The target is a response regulatory domain-containing protein from Alphaproteobacteria. The site on it spans loops rich in charged residues and neighboring helices that expose a hydrophobic patch.

Target sequence: MSMILVVDDDPTVRMIAAEILTTAGHQVIEAADGDEALTLVAANAFDLVVLDMLMPNKDGLETIVELRRARPQIRILAISSGGRMDASQLLRMALVFGADETMAKPLRSEAFSEAVSRLLSRAGVEPDPKSVAAELSAAPGVRGRSF

Starting antibody Fv: VH: EVQLVQSGAEVKKPGASVKVSCKASGYRIFLSIMYWVRQAPGQGLEWIGEILNVIDATNFNEKFKSRATLTVDTSTSTAYLELSSLRSEDTAVYYCARGSGFAYWGQGTLVTVSS VL: DIQMTQSPSSLSASVGDRVTITCKASQNIDSKLAWFQQKPGKAPKGLIRSASTLQSGVPSRFSGSGSGTDFTLTISSLQPEDFATYYCQQDKSSPLTFGQGTKVEIK

This is the structural model for those sequences.
């Protein structure tokens, strides 16, 4: 049994993810955006965060950076359908900024459960904060941007 | 907290270009979507486009795609909308907004296009 | 393009009244619907995201409901500061589109 935070602005996605995870015996808490998620992480110990990339107020990429700073050992599964943005690019950048795995929406129960189990069973490899900063500075496709 | 402060009003002639700035504070502009919306006098809201700088992604309302350019300067935390080949019907207040659901809006920039 | 149609175009109501504004999408937008308030001479202010989620700092008298194509904004007890124009907006697909607005006037 693990404590899992599900972060997605879509209440249907949260409900489906929570149903899958509670059926698997985990405790689930939900958040609708990155600010809400960071408030909950400050007050609670989570083993895993399932994190949508496009959210109101604070987007998933900014949230990943702050999660790694606040809880270096927390596991992060980044999810996205992309919507109007390229989902594969968003998910690739999620890995660059410190997500442990990615998954495209719509979430499939078996694949989602397997990914969660894999993430919870691994001994956390703590991302080096300096390594994440170096990747942000050197990431492909950021040429000409000040960062 | 989060603030979006836009450049001042502009008066332009038809055929000219305008560049509206939107300076962001309280968050990382590189990692967040910036939206651009306009409102002609007495009219409703019209989406121009959006930019997510970290992945070099832009999306435009097709109406503006050939005339609009969106950029972000992360060193000054400033987003820009440039609109070229201005027409009188481009007279509007131009807004920047941050985040999905448009939680935070700039104060608006009036652009007047007249002969 | 997804057309967003609001009803009514305007309404008058008294302080304390329950006010209901509807927004209809020309095709399914799931729950990808936001509501905004705009006072004269001011930028719009976000009220509701994802059809029903209240933005931070928005009074609890505001609520949103609906999914698919039919959406509702409700003000349970109208206050003098709620005199404004209200807009819905979809973000399911490009171009993002807004309703034409509903002007709420206090009698």
């Amino acid at each position: 049994m693990s404590m899992i935070l599900v972060v997605d602005d879509d209440p249907t996605v949260r409900m489906i993810a929570a149903e899958i995870l509670t059926t698997a015996g985990h405790q689930v808490i939900e958040a609708a955006d990155g600010d809400e998620a960071l408030t909950l992480v400050a007050a609670n110990a989570f083993d895993l965060v399932v994190l949508d990339m496009l959210m109101p107020n604070k987007d998933g990429l900014e949230t990943i950076v702050e999660l790694r700073r606040a809880r270096p050992q927390i596991r992060i599964l980044a999810i996205s359908s992309g919507g109007r943005m390229d989902a594969s690019q968003l998910l690739r950048m999620a890995l660059v900024f410190g997500a442990d795995e990615t998954m495209a929406k719509p979430l499939r129960s078996e694949a989602f459960s397997e990914a969660v189990s894999r993430l919870l069973s691994r001994a956390g490899v703590e991302p080096d904060p300096k390594s994440v900063a170096a990747e942000l500075s050197a990431a492909p496709g950021v040429r000409g941007r000040s960062f | 907290e989060v603030q979006l402060v836009q450049s001042g009003a502009e008066v332009k002639k038809p055929g000219a270009s305008v560049k509206v700035s939107c300076k962001a504070s309280g968050y990382r502009i590189f990692l967040s979507i910036m939206y651009w919306v306009r409102q002609a006098p007495g009219q409703g809201l019209e989406w121009i486009g959006e930019i997510l700088n970290v992945i070099d992604a832009t999306n435009f309302n097709e109406k503006f795609k050939s005339r609009a350019t969106l950029t972000v300067d992360t060193s000054t935390s400033t987003a820009y909308l440039e609109l070229s080949s201005l027409r009188s019907e481009d007279t509007a207040v131009y807004y920047c907004a941050r985040g999905s659901g448009f939680a935070y809006w700039g104060q608006g920039t009036l652009v007047t296009v007249s002969s | 393009d997804i057309q967003m149609t609001q009803s009514p175009s305007s309404l008058s109501a008294s302080v304390g009244d329950r006010v209901t504004i509807t927004c209809k999408a020309s095709q399914n937008i799931d729950s990808k619907l936001a509501w905004f308030q705009q006072k004269p001479g001011k930028a719009p202010k976000g009220l509701i995201r994802s059809a029903s989620t209240l933005q931070s700092g928005v009074p609890s008298r505001f609520s949103g409901s609906g999914s698919g194509t039919d959406f509702t904004l409700t003000i349970s007890s109208l206050q003098p500061e709620d005199f404004a124009t209200y807009y819905c907006q979809q973000d399911k697909s490009s171009p993002l589109t807004f309703g034409q607005g509903t002007k709420v006037e206090i009698k």

Binder residues carry H: for the heavy chain or L: for the light, target residues have no prefix, and numbering is sequential along each chain. Every structure and binding change here is computed, not measured. Each step edits the incumbent, the best design so far.

## Step 1: H:N59D

H:N59 hydrogen bonds to the backbone of R84, so can aspartate stand in? Predicted binding is weaker. The model finds no reliable pose, though aspartate's inability to donate a hydrogen bond may be the problem.

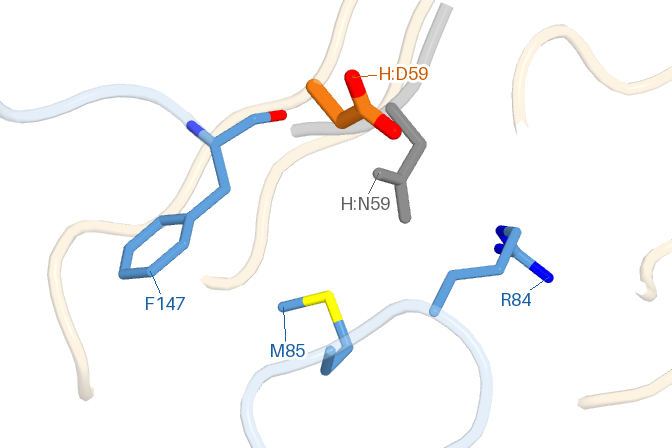
H:N59D near R84 and M85, with the old side chain gray, the new one orange and target residues blue. Dashes in these pictures mark polar contacts in a single prediction; the discussion ignores those that don't recur across predictions.

## Step 2: L:S31Y

What does tyrosine do at L:S31, which has no steady target contact? Predicted affinity increases, and this becomes the incumbent. L:Y31 hydrogen bonds to D9 and lies against D9, D10 and P11, apparently reaching surface that serine cannot.

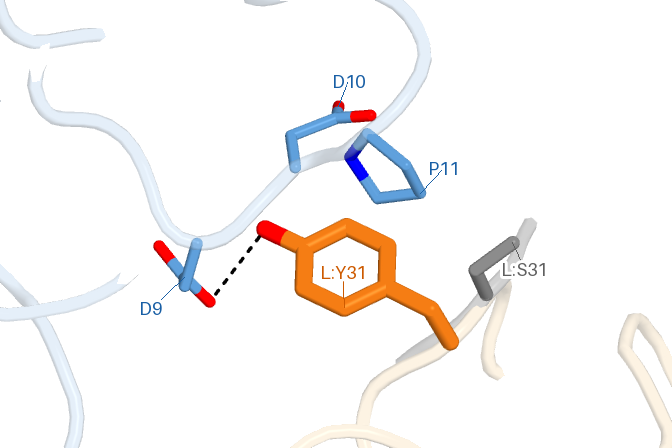
L:S31Y beside D9, D10 and P11.

## Step 3: L:Y31N

Can asparagine take over that tyrosine's contacts with D9, D10 and P11? The result is a large predicted loss. Asparagine only grazes these residues, suggesting that polarity is not enough without the ring's reach.

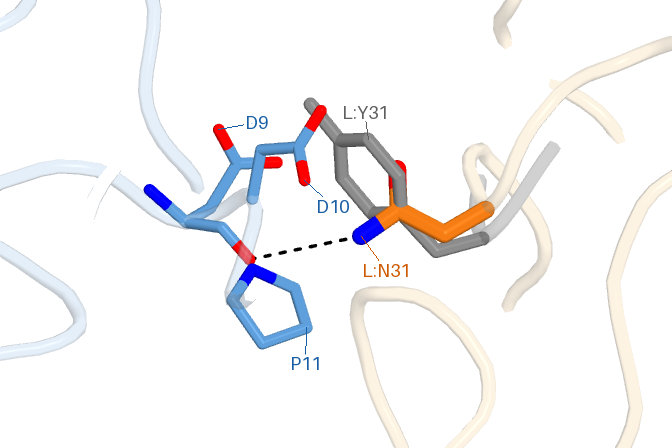
L:Y31N beside D9, D10 and P11.

## Step 4: H:Y27A

H:Y27 only brushes E62, so what happens when it shrinks to alanine? Predicted binding is about the same, and the incumbent stays. Alanine also brushes E62, while H:S32 gains a hydrogen bond to E62 and H:Y35 loses one to R84. The ring seems dispensable.

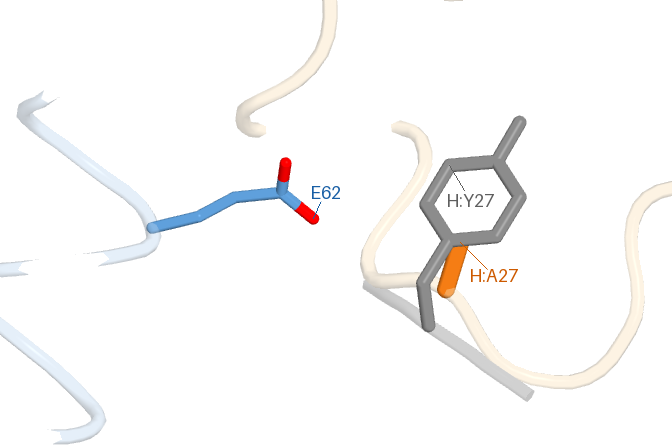
H:Y27A near E62.

## Step 5: H:N59Y

How does tyrosine fare in place of H:N59 and its bond to the R84 backbone? The edit is computed to be unfavorable. The ring rests on R84 and M85, but that packing apparently fails to repay the lost hydrogen bond.

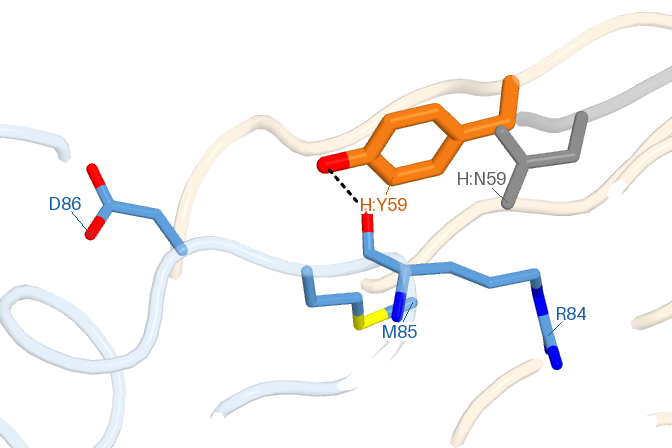
H:N59Y near R84, M85 and D86.

## Step 6: L:K32Y

L:K32 makes only glancing contact with D9, so what about a tyrosine here? Predicted affinity decreases sharply. No dependable pose emerges to explain it, but removing a positive charge beside an acidic loop is a plausible cost.

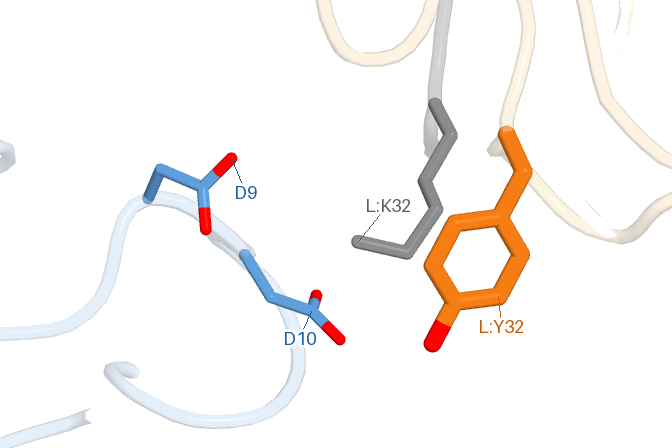
L:K32Y near D9 and D10.

## Step 7: H:L52F, H:I55L and L:Y31Q

H:L52 touches M85, H:I55 sits against Q89, L90 and M93, and L:Y31 covers D9 through P11. What if they become phenylalanine, leucine and glutamine together? This is a far poorer predicted binder. Its pose is uncertain and no single edit can be blamed, though step 3 makes the loss of tyrosine a suspect.

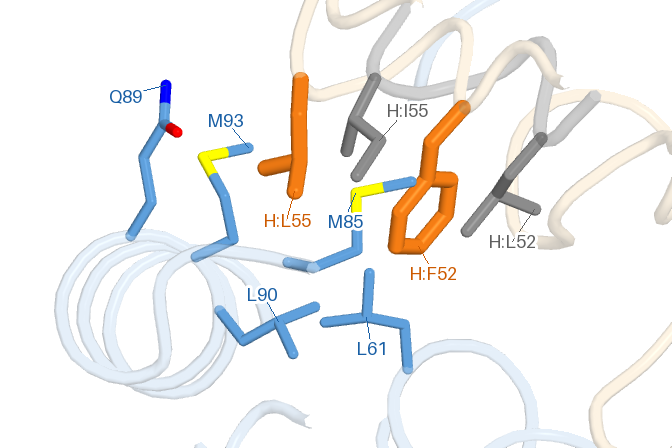
H:I55L and H:L52F near M85, Q89, L90 and M93.

## Step 8: H:G99N

H:G99 hardly meets N57, so what does an asparagine side chain change? Predicted binding is stronger, making this the incumbent. H:N99 packs against N57 and hydrogen bonds to the M55 backbone, which H:S100 stops doing. With one bond traded for another, the added packing may explain the gain.

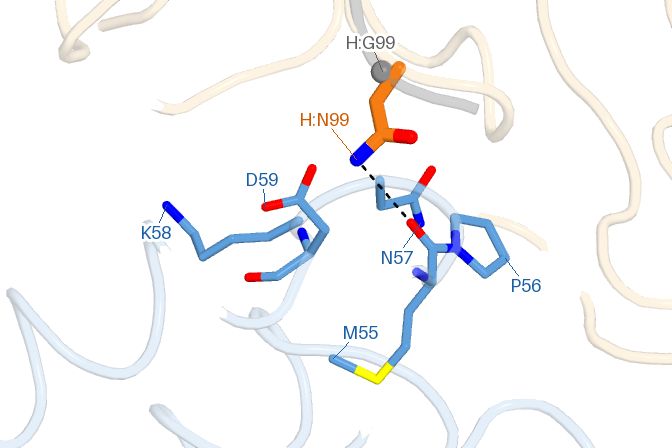
H:G99N beside M55, P56 and N57.

## Step 9: H:L52Y

What follows when H:L52, resting on M85, becomes tyrosine? Predicted affinity holds level, and the edit is not kept. Tyrosine retains M85, reaches L90 and hydrogen bonds to D59. Losses elsewhere may cancel this: H:N59 releases the R84 backbone, and L:K32 loses a salt bridge to D9.

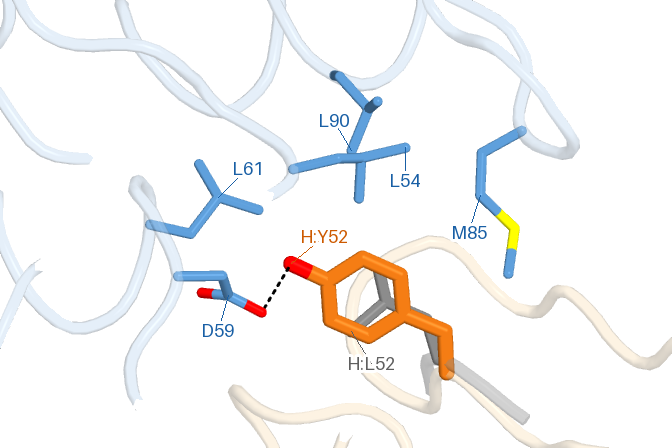
H:L52Y among D59, M85 and L90.

## Step 10: L:S50E

L:S50 lightly touches D9 and P56 in the incumbent, so how does glutamate do there? It is computed to be strongly unfavorable. Glutamate packs against both but brings its negative charge close to D9, making repulsion the likely cause. L:R49 also loses a salt bridge to E36.

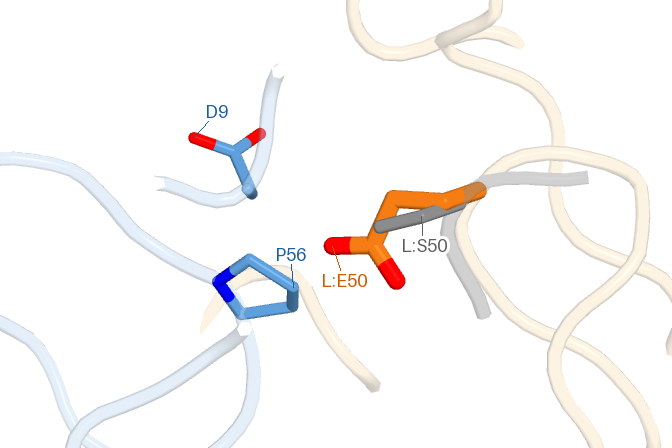
L:S50E beside D9 and P56.

## Step 11: H:I55F

H:I55 nestles against M85, Q89 and L90, with a backbone hydrogen bond to Q89. Does phenylalanine suit this spot? Predicted binding is much weaker. The ring touches L90 and M93 but gives up M85 and Q89, and H:V54 loses contact with M93. It is probably too bulky, even though L:D91 gains a salt bridge to R84.

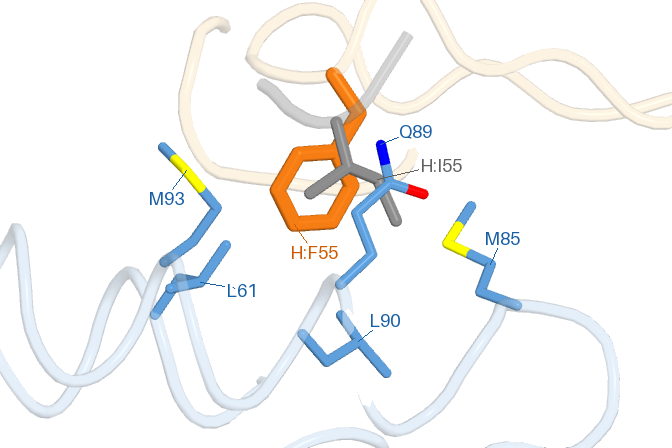
H:I55F near M85, Q89, L90 and M93.

## Step 12: H:A103S

Does adding a hydroxyl matter at H:A103, which just skims N57? There is no clear predicted change, so the incumbent stands. The serine finds no steady partner on the target.

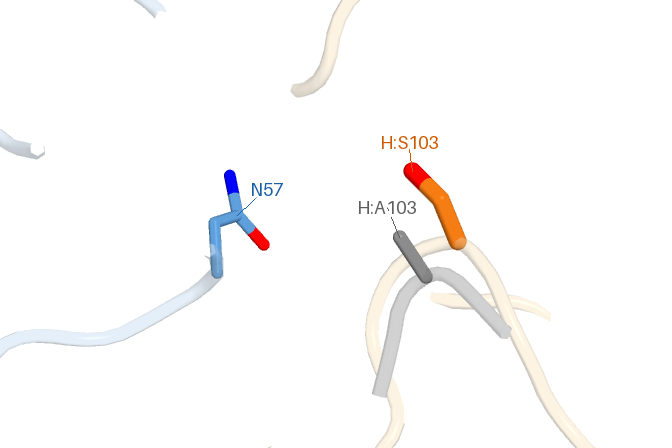
H:A103S near N57.

## Step 13: H:L52Y, H:F102L and H:A103S

H:L52 contacts M85, while H:F102 and H:A103 scarcely reach N57. What do tyrosine, leucine and serine do in combination? They give a predicted gain, and all three join the incumbent.

H:Y52 hydrogen bonds to D59 and packs against M85 and L90, H:L102 meets P56, and H:S103 now hydrogen bonds to N57. The tyrosine and serine edits were each neutral alone, so the gain may come from leucine or from the combination.

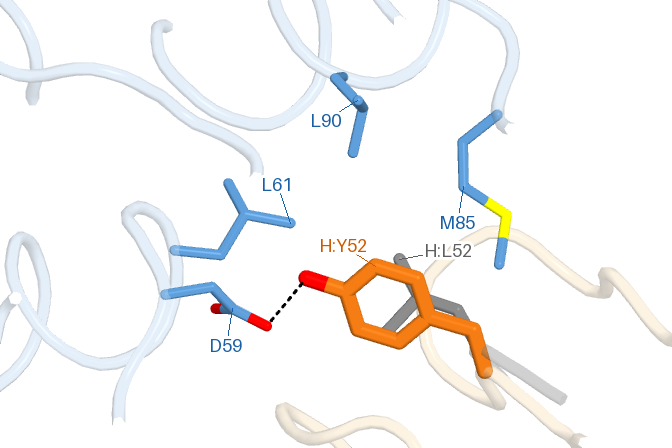
H:L52Y among D59, L61, M85 and L90.

## Step 14: H:I55L

H:I55 now touches M85, Q89, L90 and M93, so how does its isomer leucine compare? Predicted affinity is essentially unchanged, and isoleucine stays. Leucine keeps that packing without the backbone bond to Q89, suggesting that aliphatic size matters more than branching.

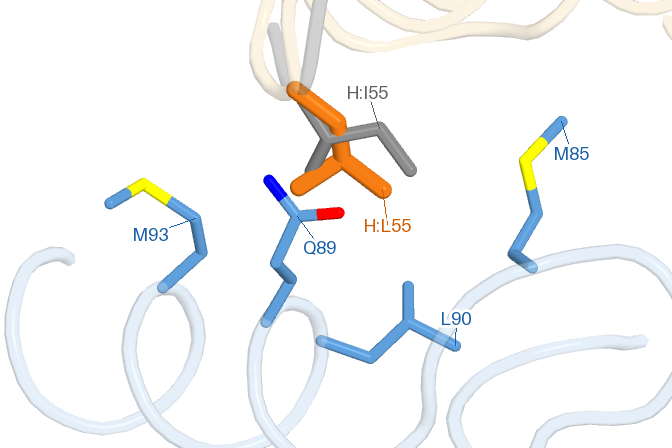
H:I55L against M85, Q89, L90 and M93.

## Step 15: L:L96V

What happens when L:L96, which leans on R84, is shortened to valine? This is a better predicted binder and the new incumbent. Valine still contacts R84, L:D91 gains a salt bridge to it, and H:I55 loses its backbone bond to Q89. The smaller side chain may let R84 settle closer to the aspartate.

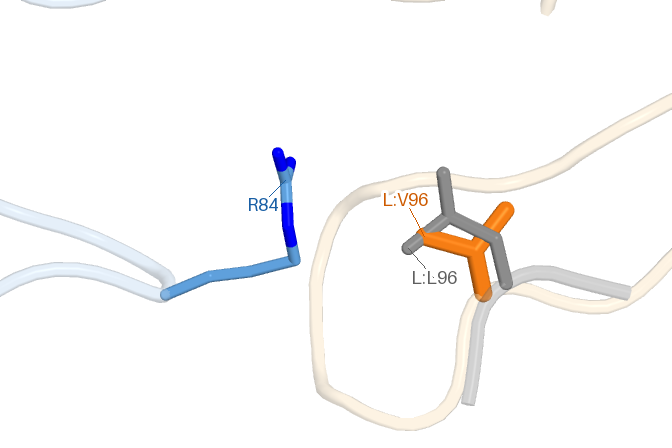
L:L96V beside R84.

## Step 16: H:Y27R

Can arginine replace H:Y27, which lies at the fringe of acidic E62? The edit is computed to be very unfavorable. Arginine makes no steady target contact, and H:N99 loses its hold on P56 and the M55 backbone. Since alanine was tolerated, arginine itself probably disturbs the fit, though the contacts do not show how.

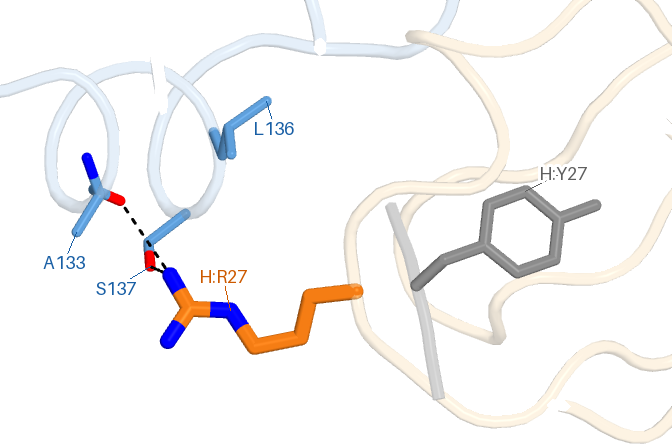
H:Y27R near A133, L136 and S137, with the old binder laid onto the new pose.

## Step 17: H:I33H, H:I55L and L:I29V

H:I33 touches M85, H:I55 touches M85, L90 and M93, and L:I29 has no steady target contact. What comes of histidine, leucine and valine together? Predicted binding is about level, so none is kept.

H:H33 hydrogen bonds to D59, while H:Y52 loses its own bond there and shifts away from L90. H:L55 adds contact with Q89, and L:V29 stays off the target. The gains and losses may simply balance.

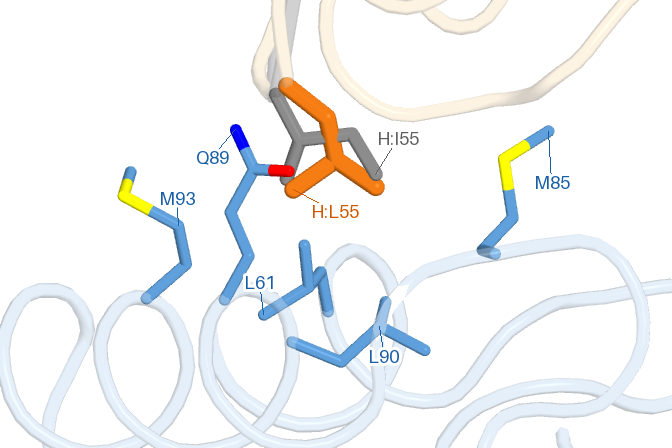
H:I55L near M85, Q89, L90 and M93.

## What this target wants

The best design is the incumbent from step 15, carrying L:S31Y, H:G99N, H:L52Y, H:F102L, H:A103S and L:L96V. Its predicted binding is much stronger than the starting design's, and its interface is modelled with confidence.

Final sequence: VH: EVQLVQSGAEVKKPGASVKVSCKASGYRIFLSIMYWVRQAPGQGLEWIGEIYNVIDATNFNEKFKSRATLTVDTSTSTAYLELSSLRSEDTAVYYCARNSGLSYWGQGTLVTVSS VL: DIQMTQSPSSLSASVGDRVTITCKASQNIDYKLAWFQQKPGKAPKGLIRSASTLQSGVPSRFSGSGSGTDFTLTISSLQPEDFATYYCQQDKSSPVTFGQGTKVEIK

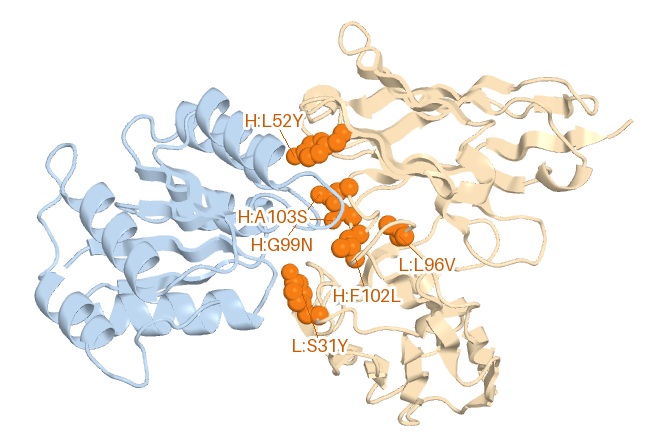
The final complex, with the target pale blue, the binder pale orange and side chains that differ from the start as orange spheres.

Along the target's acidic surface, the predictions favor tyrosine at L:31 to cover D9 through P11, and lysine at L:32 to pair with D9. L:R49 supplies salt bridges to D33 and E36, and H:R98 to E62. The M55 to N57 loop suits asparagine at H:99, with H:L102 and H:S103 supported only as part of a set with H:Y52.

Around R84, the model favors asparagine at H:59 for the backbone and a compact valine at L:96, alongside the acidic partners H:E50 and L:D91. The hydrophobic patch of M85, L90 and M93 takes isoleucine or leucine at H:55, with H:Y52 linking it to D59.

The predictions argue against negative charge at L:50, an aromatic ring at H:55 or L:32, arginine at H:27, and giving up L:Y31 or H:N59.